# Refining a nanobody against a DUF4258 domain-containing protein

The target was a DUF4258 domain-containing protein from Bacillota, possibly a single domain of it, and the binder was a 125-residue nanobody. All structures and binding changes described here were computed, not observed in experiments.

Target sequence: MLFDIDDIRRALQEDNIQWSGHVLTRMQQREIKVKDVIKCVLSGEIIEYYSSDYPFPSCLIAGRCDNDKVLHVVCSLGEGNVWMITAYYPNTNEWLEDFKTRRR

Starting nanobody: QVQLVESGGGSVQAGGSLRLSCAASGSISSLKYMGWFRQAPGKEREGVAALVTGSGKTYYANSVKGRFTVSLDNAKNTVYLQMNSLKPEDTALYYCAADPEDIGFYLTKHAYDYWGQGTQVTVSA

Co-folded model of the target and the binder:
Amino acid sequence: MLFDIDDIRRALQEDNIQWSGHVLTRMQQREIKVKDVIKCVLSGEIIEYYSSDYPFPSCLIAGRCDNDKVLHVVCSLGEGNVWMITAYYPNTNEWLEDFKTRRR
Amino acid sequence: QVQLVESGGGSVQAGGSLRLSCAASGSISSLKYMGWFRQAPGKEREGVAALVTGSGKTYYANSVKGRFTVSLDNAKNTVYLQMNSLKPEDTALYYCAADPEDIGFYLTKHAYDYWGQGTQVTVSA
């Protein structure tokens, strides 16, 4: 089952967002702020879906944060919540310069 | 910090069995769950099985339920994947994964920080 970016944004508007310890730890280590993740989701687009993820399908969102860097956010949508799984700044080893297209 | 080393891969005829091992070392007391993922050429890495280290509760992908069993030997810090009734579609590079936080996403690859290098399983028709 596929959802779109508006489904995720609706959950954010309803304050139905869940932060895992995993994502918070990685954000702290990577100096990514909650506002950066929110900005990425509000301004970005879904670039990949992970339909086999459990318990809910998840997706990869690419969007810009405050310093005009591209941020990648992985989240899952289920039971009326958006679940933040991880966040990171993509690199060109894995992604083309648009940070939306995988190298191989 | 944490190292994961898989072993036990190999070639087997359909209907056969293999047992994979994943030995964990380093700061392993903090790990909350461990899992197995697999990736066939040209396909997305997918979750296979997972185990919560404290409770021993297990989770399986639908495609392997009833055929695969994940277990943990705390004394050896080793998680196992017993694979029975193997099929050609089980052919893949199998990875062990682990994470210090149990966030409830057991078969979600992005929920795991630590990964092994993988061990190849090949099932011939």

Residues are numbered sequentially along each chain, not by an antibody scheme.

The starting design bound mainly through CDR3. Its F105 lay against the target's P55, F56, S76, W83 and I85. Binder L107 and T108 met the target loop at D53 and Y54, as did Y59 from CDR2. Binder K109, H110 and framework residue E44 gathered around target Y50. On a target helix, H22 touched binder D99, E101, I103 and A111, while R26 formed a salt bridge with binder D113.

Each candidate was built from the best design so far, the current lead, and compared with it.

## V52I

With V52I in place, predicted binding rose. Neither valine nor the slightly larger isoleucine at this CDR2 position touched the target steadily, so the effect was probably indirect. Binder Y106 gained contact with target Y54, while binder K109 left target Y50 and approached the similarly charged target R102. This candidate became the current lead.

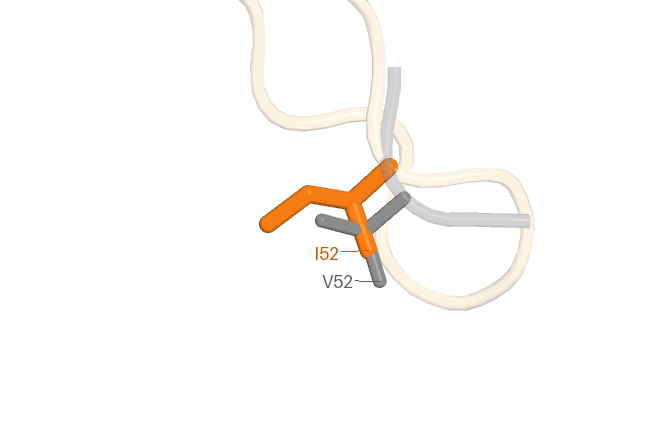
V52I, with the old side chain gray and the new one orange; target residues, blue in these close-ups, are too distant to appear here. In every panel, a dashed line is a polar contact in that particular model; the text follows the consensus of the predictions, so the two can differ.

## E101Y

According to the structural model, E101Y sharply decreased binding. In CDR3, the glutamate had rested against target H22 and hydrogen-bonded to its backbone. With tyrosine in this setting, the binder could not be placed reliably, leaving no contacts to explain the loss.

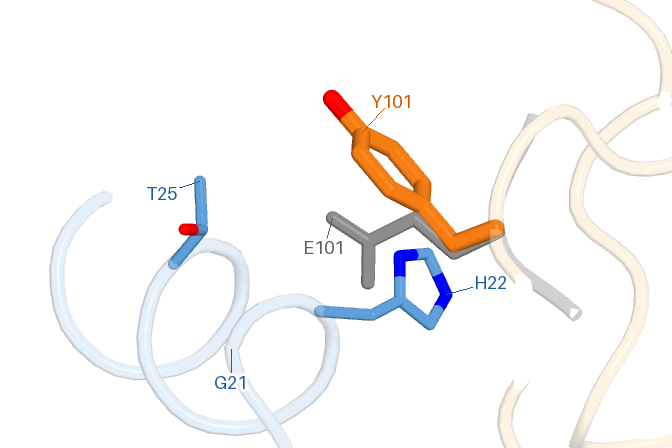
E101Y beside target G21, H22 and T25.

## Y59N

Y59N probably left the binder holding the target far less tightly, the model indicated. The CDR2 tyrosine had leaned on target Y54, and the asparagine candidate found no dependable binding position. A small amide plausibly could not replace the broad contact of an aromatic ring.

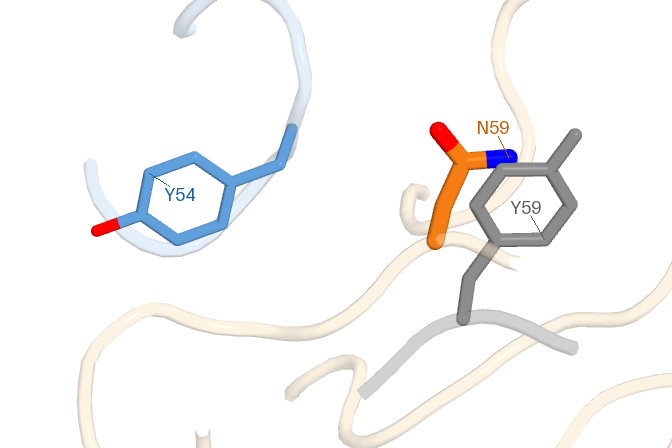
Y59N beside target Y54.

## Y106G

Given Y106G, the binder was expected to bind less readily. This CDR3 tyrosine had both touched target Y54 and hydrogen-bonded with it, backbone to backbone. Glycine kept neither interaction, perhaps because it loosened the loop. Binder Y59 also lost target Y54, and new hydrogen bonds from binder E44 to target S51 and S52 evidently did not compensate.

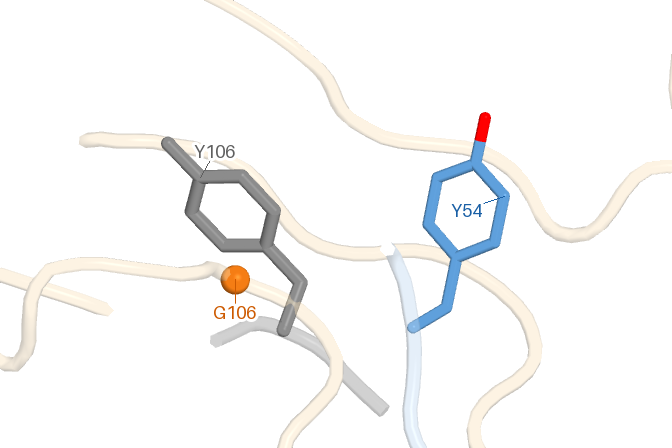
Y106G beside target Y54.

## E101L

With E101L in place, computed binding fell steeply, and no trustworthy complex emerged. Leucine's side chain cannot make glutamate's hydrogen bond to the backbone of target H22, though that alone may not account for so large a loss.

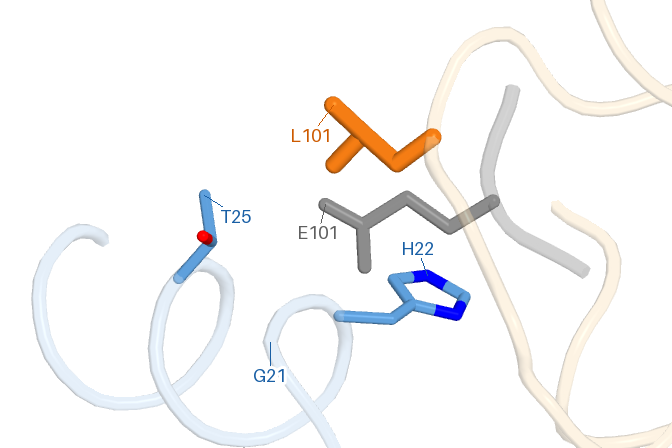
E101L near target G21, H22 and T25.

## G104I

The model had G104I greatly decreasing binding. This CDR3 glycine had only grazed target Y54 and P55, yet isoleucine left the binder's placement uncertain. The loop may have needed glycine's small size or its freedom to adopt unusual backbone angles.

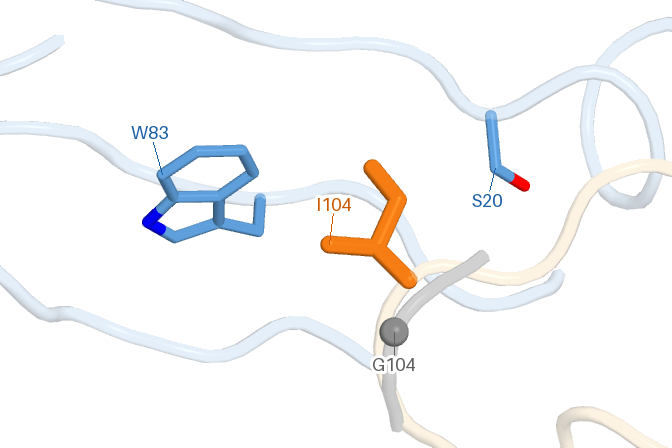
G104I near target S20 and W83.

## I103W, Y106E and T108W

Together, I103W, Y106E and T108W were predicted to leave the binder attached far less tightly. In the lead, I103 touched target S20 and H22, Y106 held target Y54, and T108 lay against target D53 while hydrogen-bonding to the Y54 backbone. Adding two bulky rings and a charge to CDR3 gave no credible arrangement, and the blame could not be divided among them.

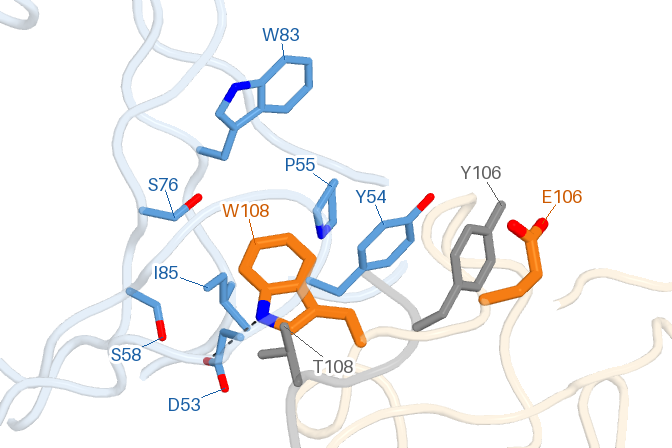
T108W and Y106E amid target residues including D53, Y54, P55 and W83.

## D113E

Carrying D113E, the binder bound less readily in the model. The longer CDR3 side chain kept the salt bridge with target R26, but its extra reach may have shifted the loop. Binder Y106 lost its close fit against target Y54, while binder L107 gained a backbone hydrogen bond there. Preserving the charge was apparently not enough.

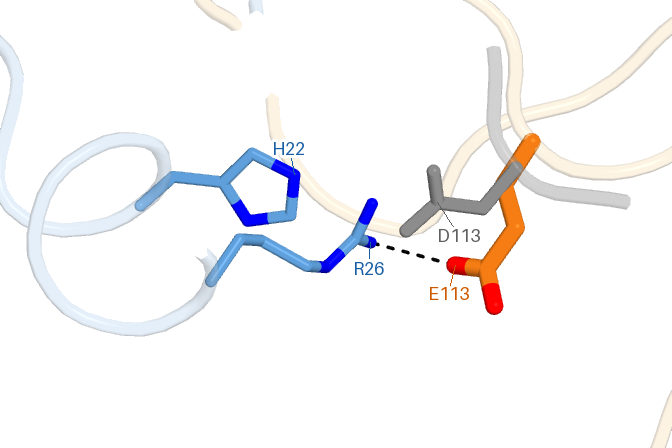
D113E beside target H22 and R26.

## H110Y

With H110Y in place, predicted binding dropped sharply. The CDR3 histidine had nestled against Y50, V74 and T86 on the target's strands. The tyrosine candidate had no well-defined position, suggesting that this site had little room for a longer ring system.

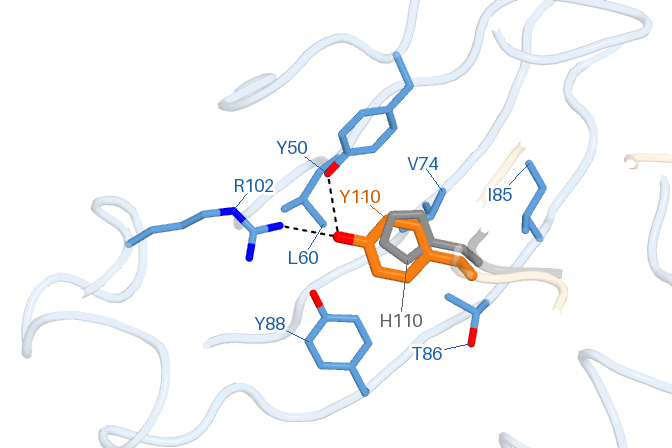
H110Y among target residues including Y50, V74 and T86.

## E101N

According to the model, E101N decreased binding. Asparagine still touched target H22 but lost the hydrogen bond to its backbone, perhaps for lack of reach. Binder Y106 also drew away from target Y54. On this lead, glutamate had outperformed tyrosine, leucine and asparagine.

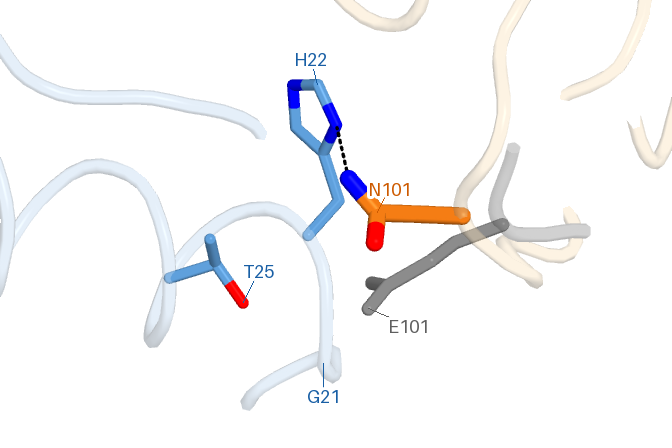
E101N near target G21, H22 and T25.

## F105K

By prediction, F105K left the binder gripping the target much less tightly. The CDR3 phenylalanine had filled a largely hydrophobic patch formed by target P55, F56, S76, W83 and I85. Lysine yielded no reliable complex, probably because a flexible, charged chain is a poor substitute for a ring in such surroundings.

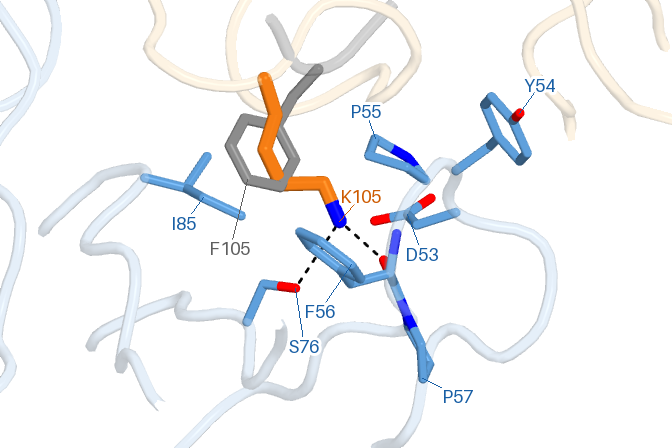
F105K among target residues including P55, F56, S76 and I85.

## I103F

Once it had I103F, the binder was expected to bind less readily. The larger CDR3 side chain kept target S20 and reached target W19 and W83, but gave up target H22. Binder Y59 also lost target Y54. Accommodating the ring may have cost more than its new contacts returned.

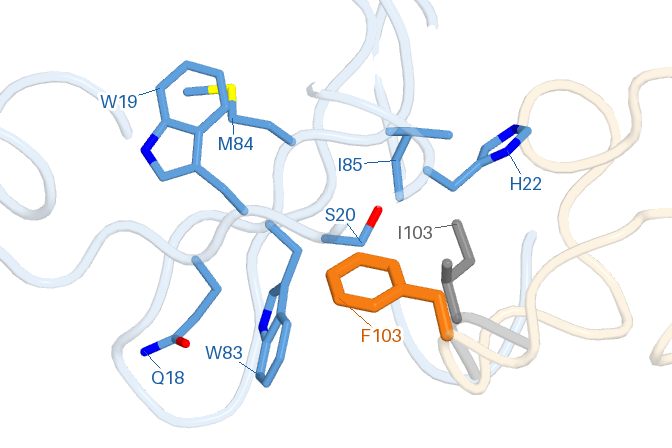
I103F among target residues including W19, S20, H22 and W83.

## D99V

With D99V in place, computed binding rose. The CDR3 aspartate had hydrogen-bonded to target H22, whereas valine rested against it, joined by binder P100. A nonpolar neighbor may have suited the histidine by sparing the cost of stripping water from a charge. Binder L107 also gained a backbone hydrogen bond with target Y54, and binder K109 returned from target R102 to target Y50. This candidate, carrying V52I and D99V, became the current lead.

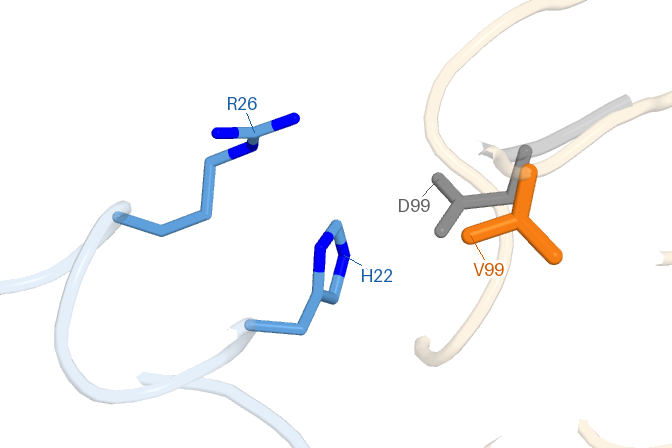
D99V beside target H22 and R26.

## Y33S

The structural model showed Y33S greatly decreasing binding, with no settled position for the binder. This CDR1 tyrosine had made no lasting contact with the target, so the interface did not explain the result. Its ring may have supported the nanobody's own binding loops.

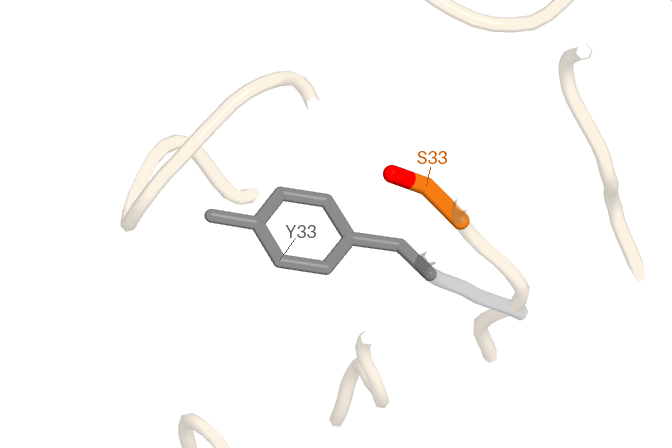
Y33S, with no target residue near enough to be drawn.

## Y59R

Y59R probably left the binder holding on far less tightly, going by the prediction. Like asparagine, arginine removed the CDR2 ring that met target Y54, and the complex could not be modelled convincingly. Failures with both a short and a long polar side chain suggested that the ring itself mattered.

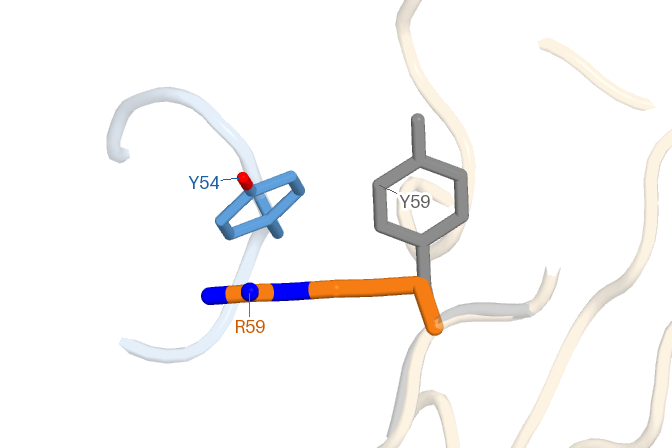
Y59R beside target Y54.

## I28V, E101Y and I103S

Given I28V, E101Y and I103S, the binder was predicted to bind more readily. Position 28, in CDR1, stayed clear of the target. In CDR3, Y101 gave up glutamate's hydrogen bond but lay against both target H22 and S20. Serine at 103 released the S20 contact that isoleucine had held, and binder V99 and P100 lost target H22.

E101Y had fared badly alone on an earlier lead. Shrinking residue 103 may have made room for the ring, but D99V and I28V were now present too, so no single change could be credited. All three new changes were carried into the current lead.

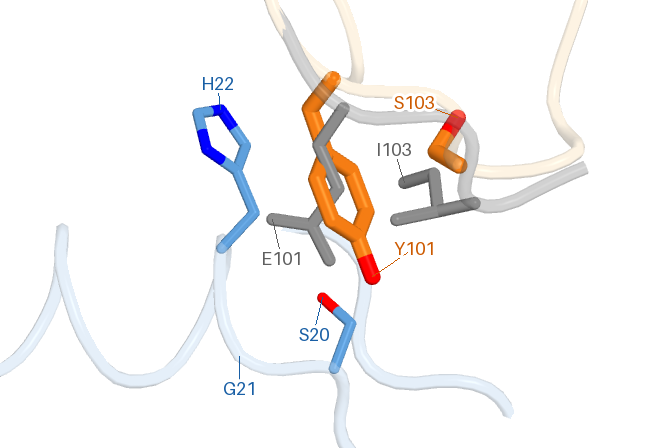
E101Y and I103S near target S20, G21 and H22.

## G104W, F105S and T108A

With G104W, F105S and T108A in CDR3, modelled binding fell steeply. W104 reached target S20 and W83, where glycine had merely brushed target P55. However, S105 kept only target I85 from phenylalanine's patch, and A108 touched target D53 without threonine's hydrogen bond to Y54. Binder Y101 also moved from target S20 toward T25. Any of the changes could have contributed.

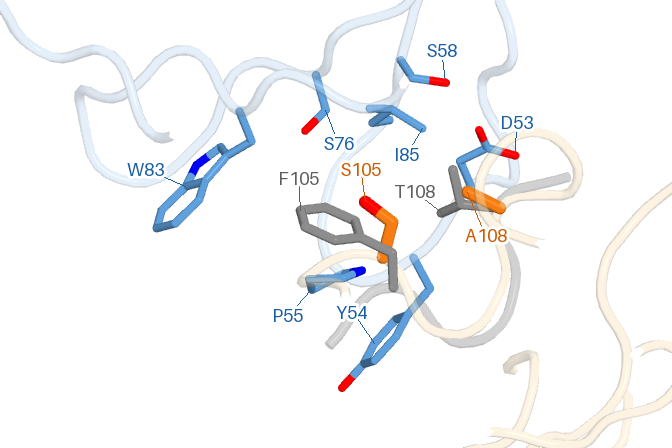
F105S and T108A amid target residues including D53, Y54, P55 and I85.

## F105W, L107V and T108R

According to the model, F105W, L107V and T108R strongly decreased binding, and the binder's position became uncertain. These changes enlarged the ring in the hydrophobic patch, shortened the leucine that lay against and backbone-bonded to target Y54, and replaced the hydrogen-bonding threonine with a long, charged chain. Crowding of CDR3 was plausible, but the individual effects could not be separated.

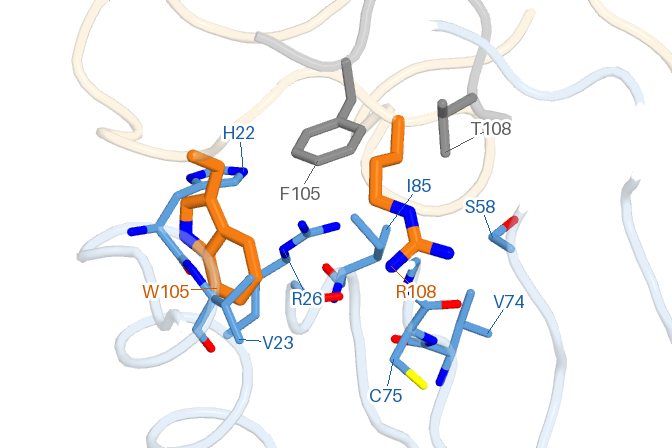
F105W and T108R laid onto the earlier design's pose, near target residues including S58, S76, W83 and I85.

## The resulting design

The best design carried I28V, V52I, D99V, E101Y and I103S. It was predicted to bind far better than the start, with a confidently modelled interface.

Final nanobody: QVQLVESGGGSVQAGGSLRLSCAASGSVSSLKYMGWFRQAPGKEREGVAALITGSGKTYYANSVKGRFTVSLDNAKNTVYLQMNSLKPEDTALYYCAAVPYDSGFYLTKHAYDYWGQGTQVTVSA

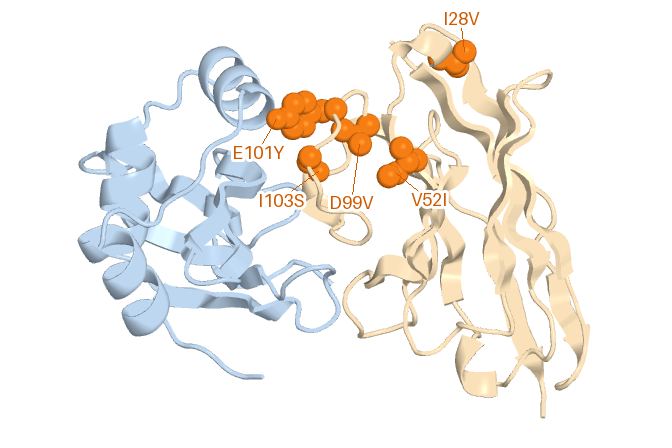
The final complex, with the target pale blue, the binder pale orange and the changed side chains as orange spheres.

## What this target wants from a binder

The predictions favored phenylalanine at binder position 105, covering the target's hydrophobic patch around F56, W83 and I85. Around target Y54, they favored tyrosines at 59 and 106, with backbone hydrogen bonds from Y106 and L107 and a further hydrogen bond from T108, although 107 and 108 were never changed alone. Histidine at 110 suited the surface of target Y50, V74 and T86, and aspartate at 113 did better than glutamate opposite target R26.

Near target S20 and H22, the preferred combination was nonpolar V99, aromatic Y101 and small S103, with the tyrosine helpful only as part of a set. The predictions argued against bulk at 103, 104 and 110, polar replacements at 59 and 105, and stripping the ring from Y106 or Y33. They also favored isoleucine at 52, which, like Y33, mattered without steadily touching the target.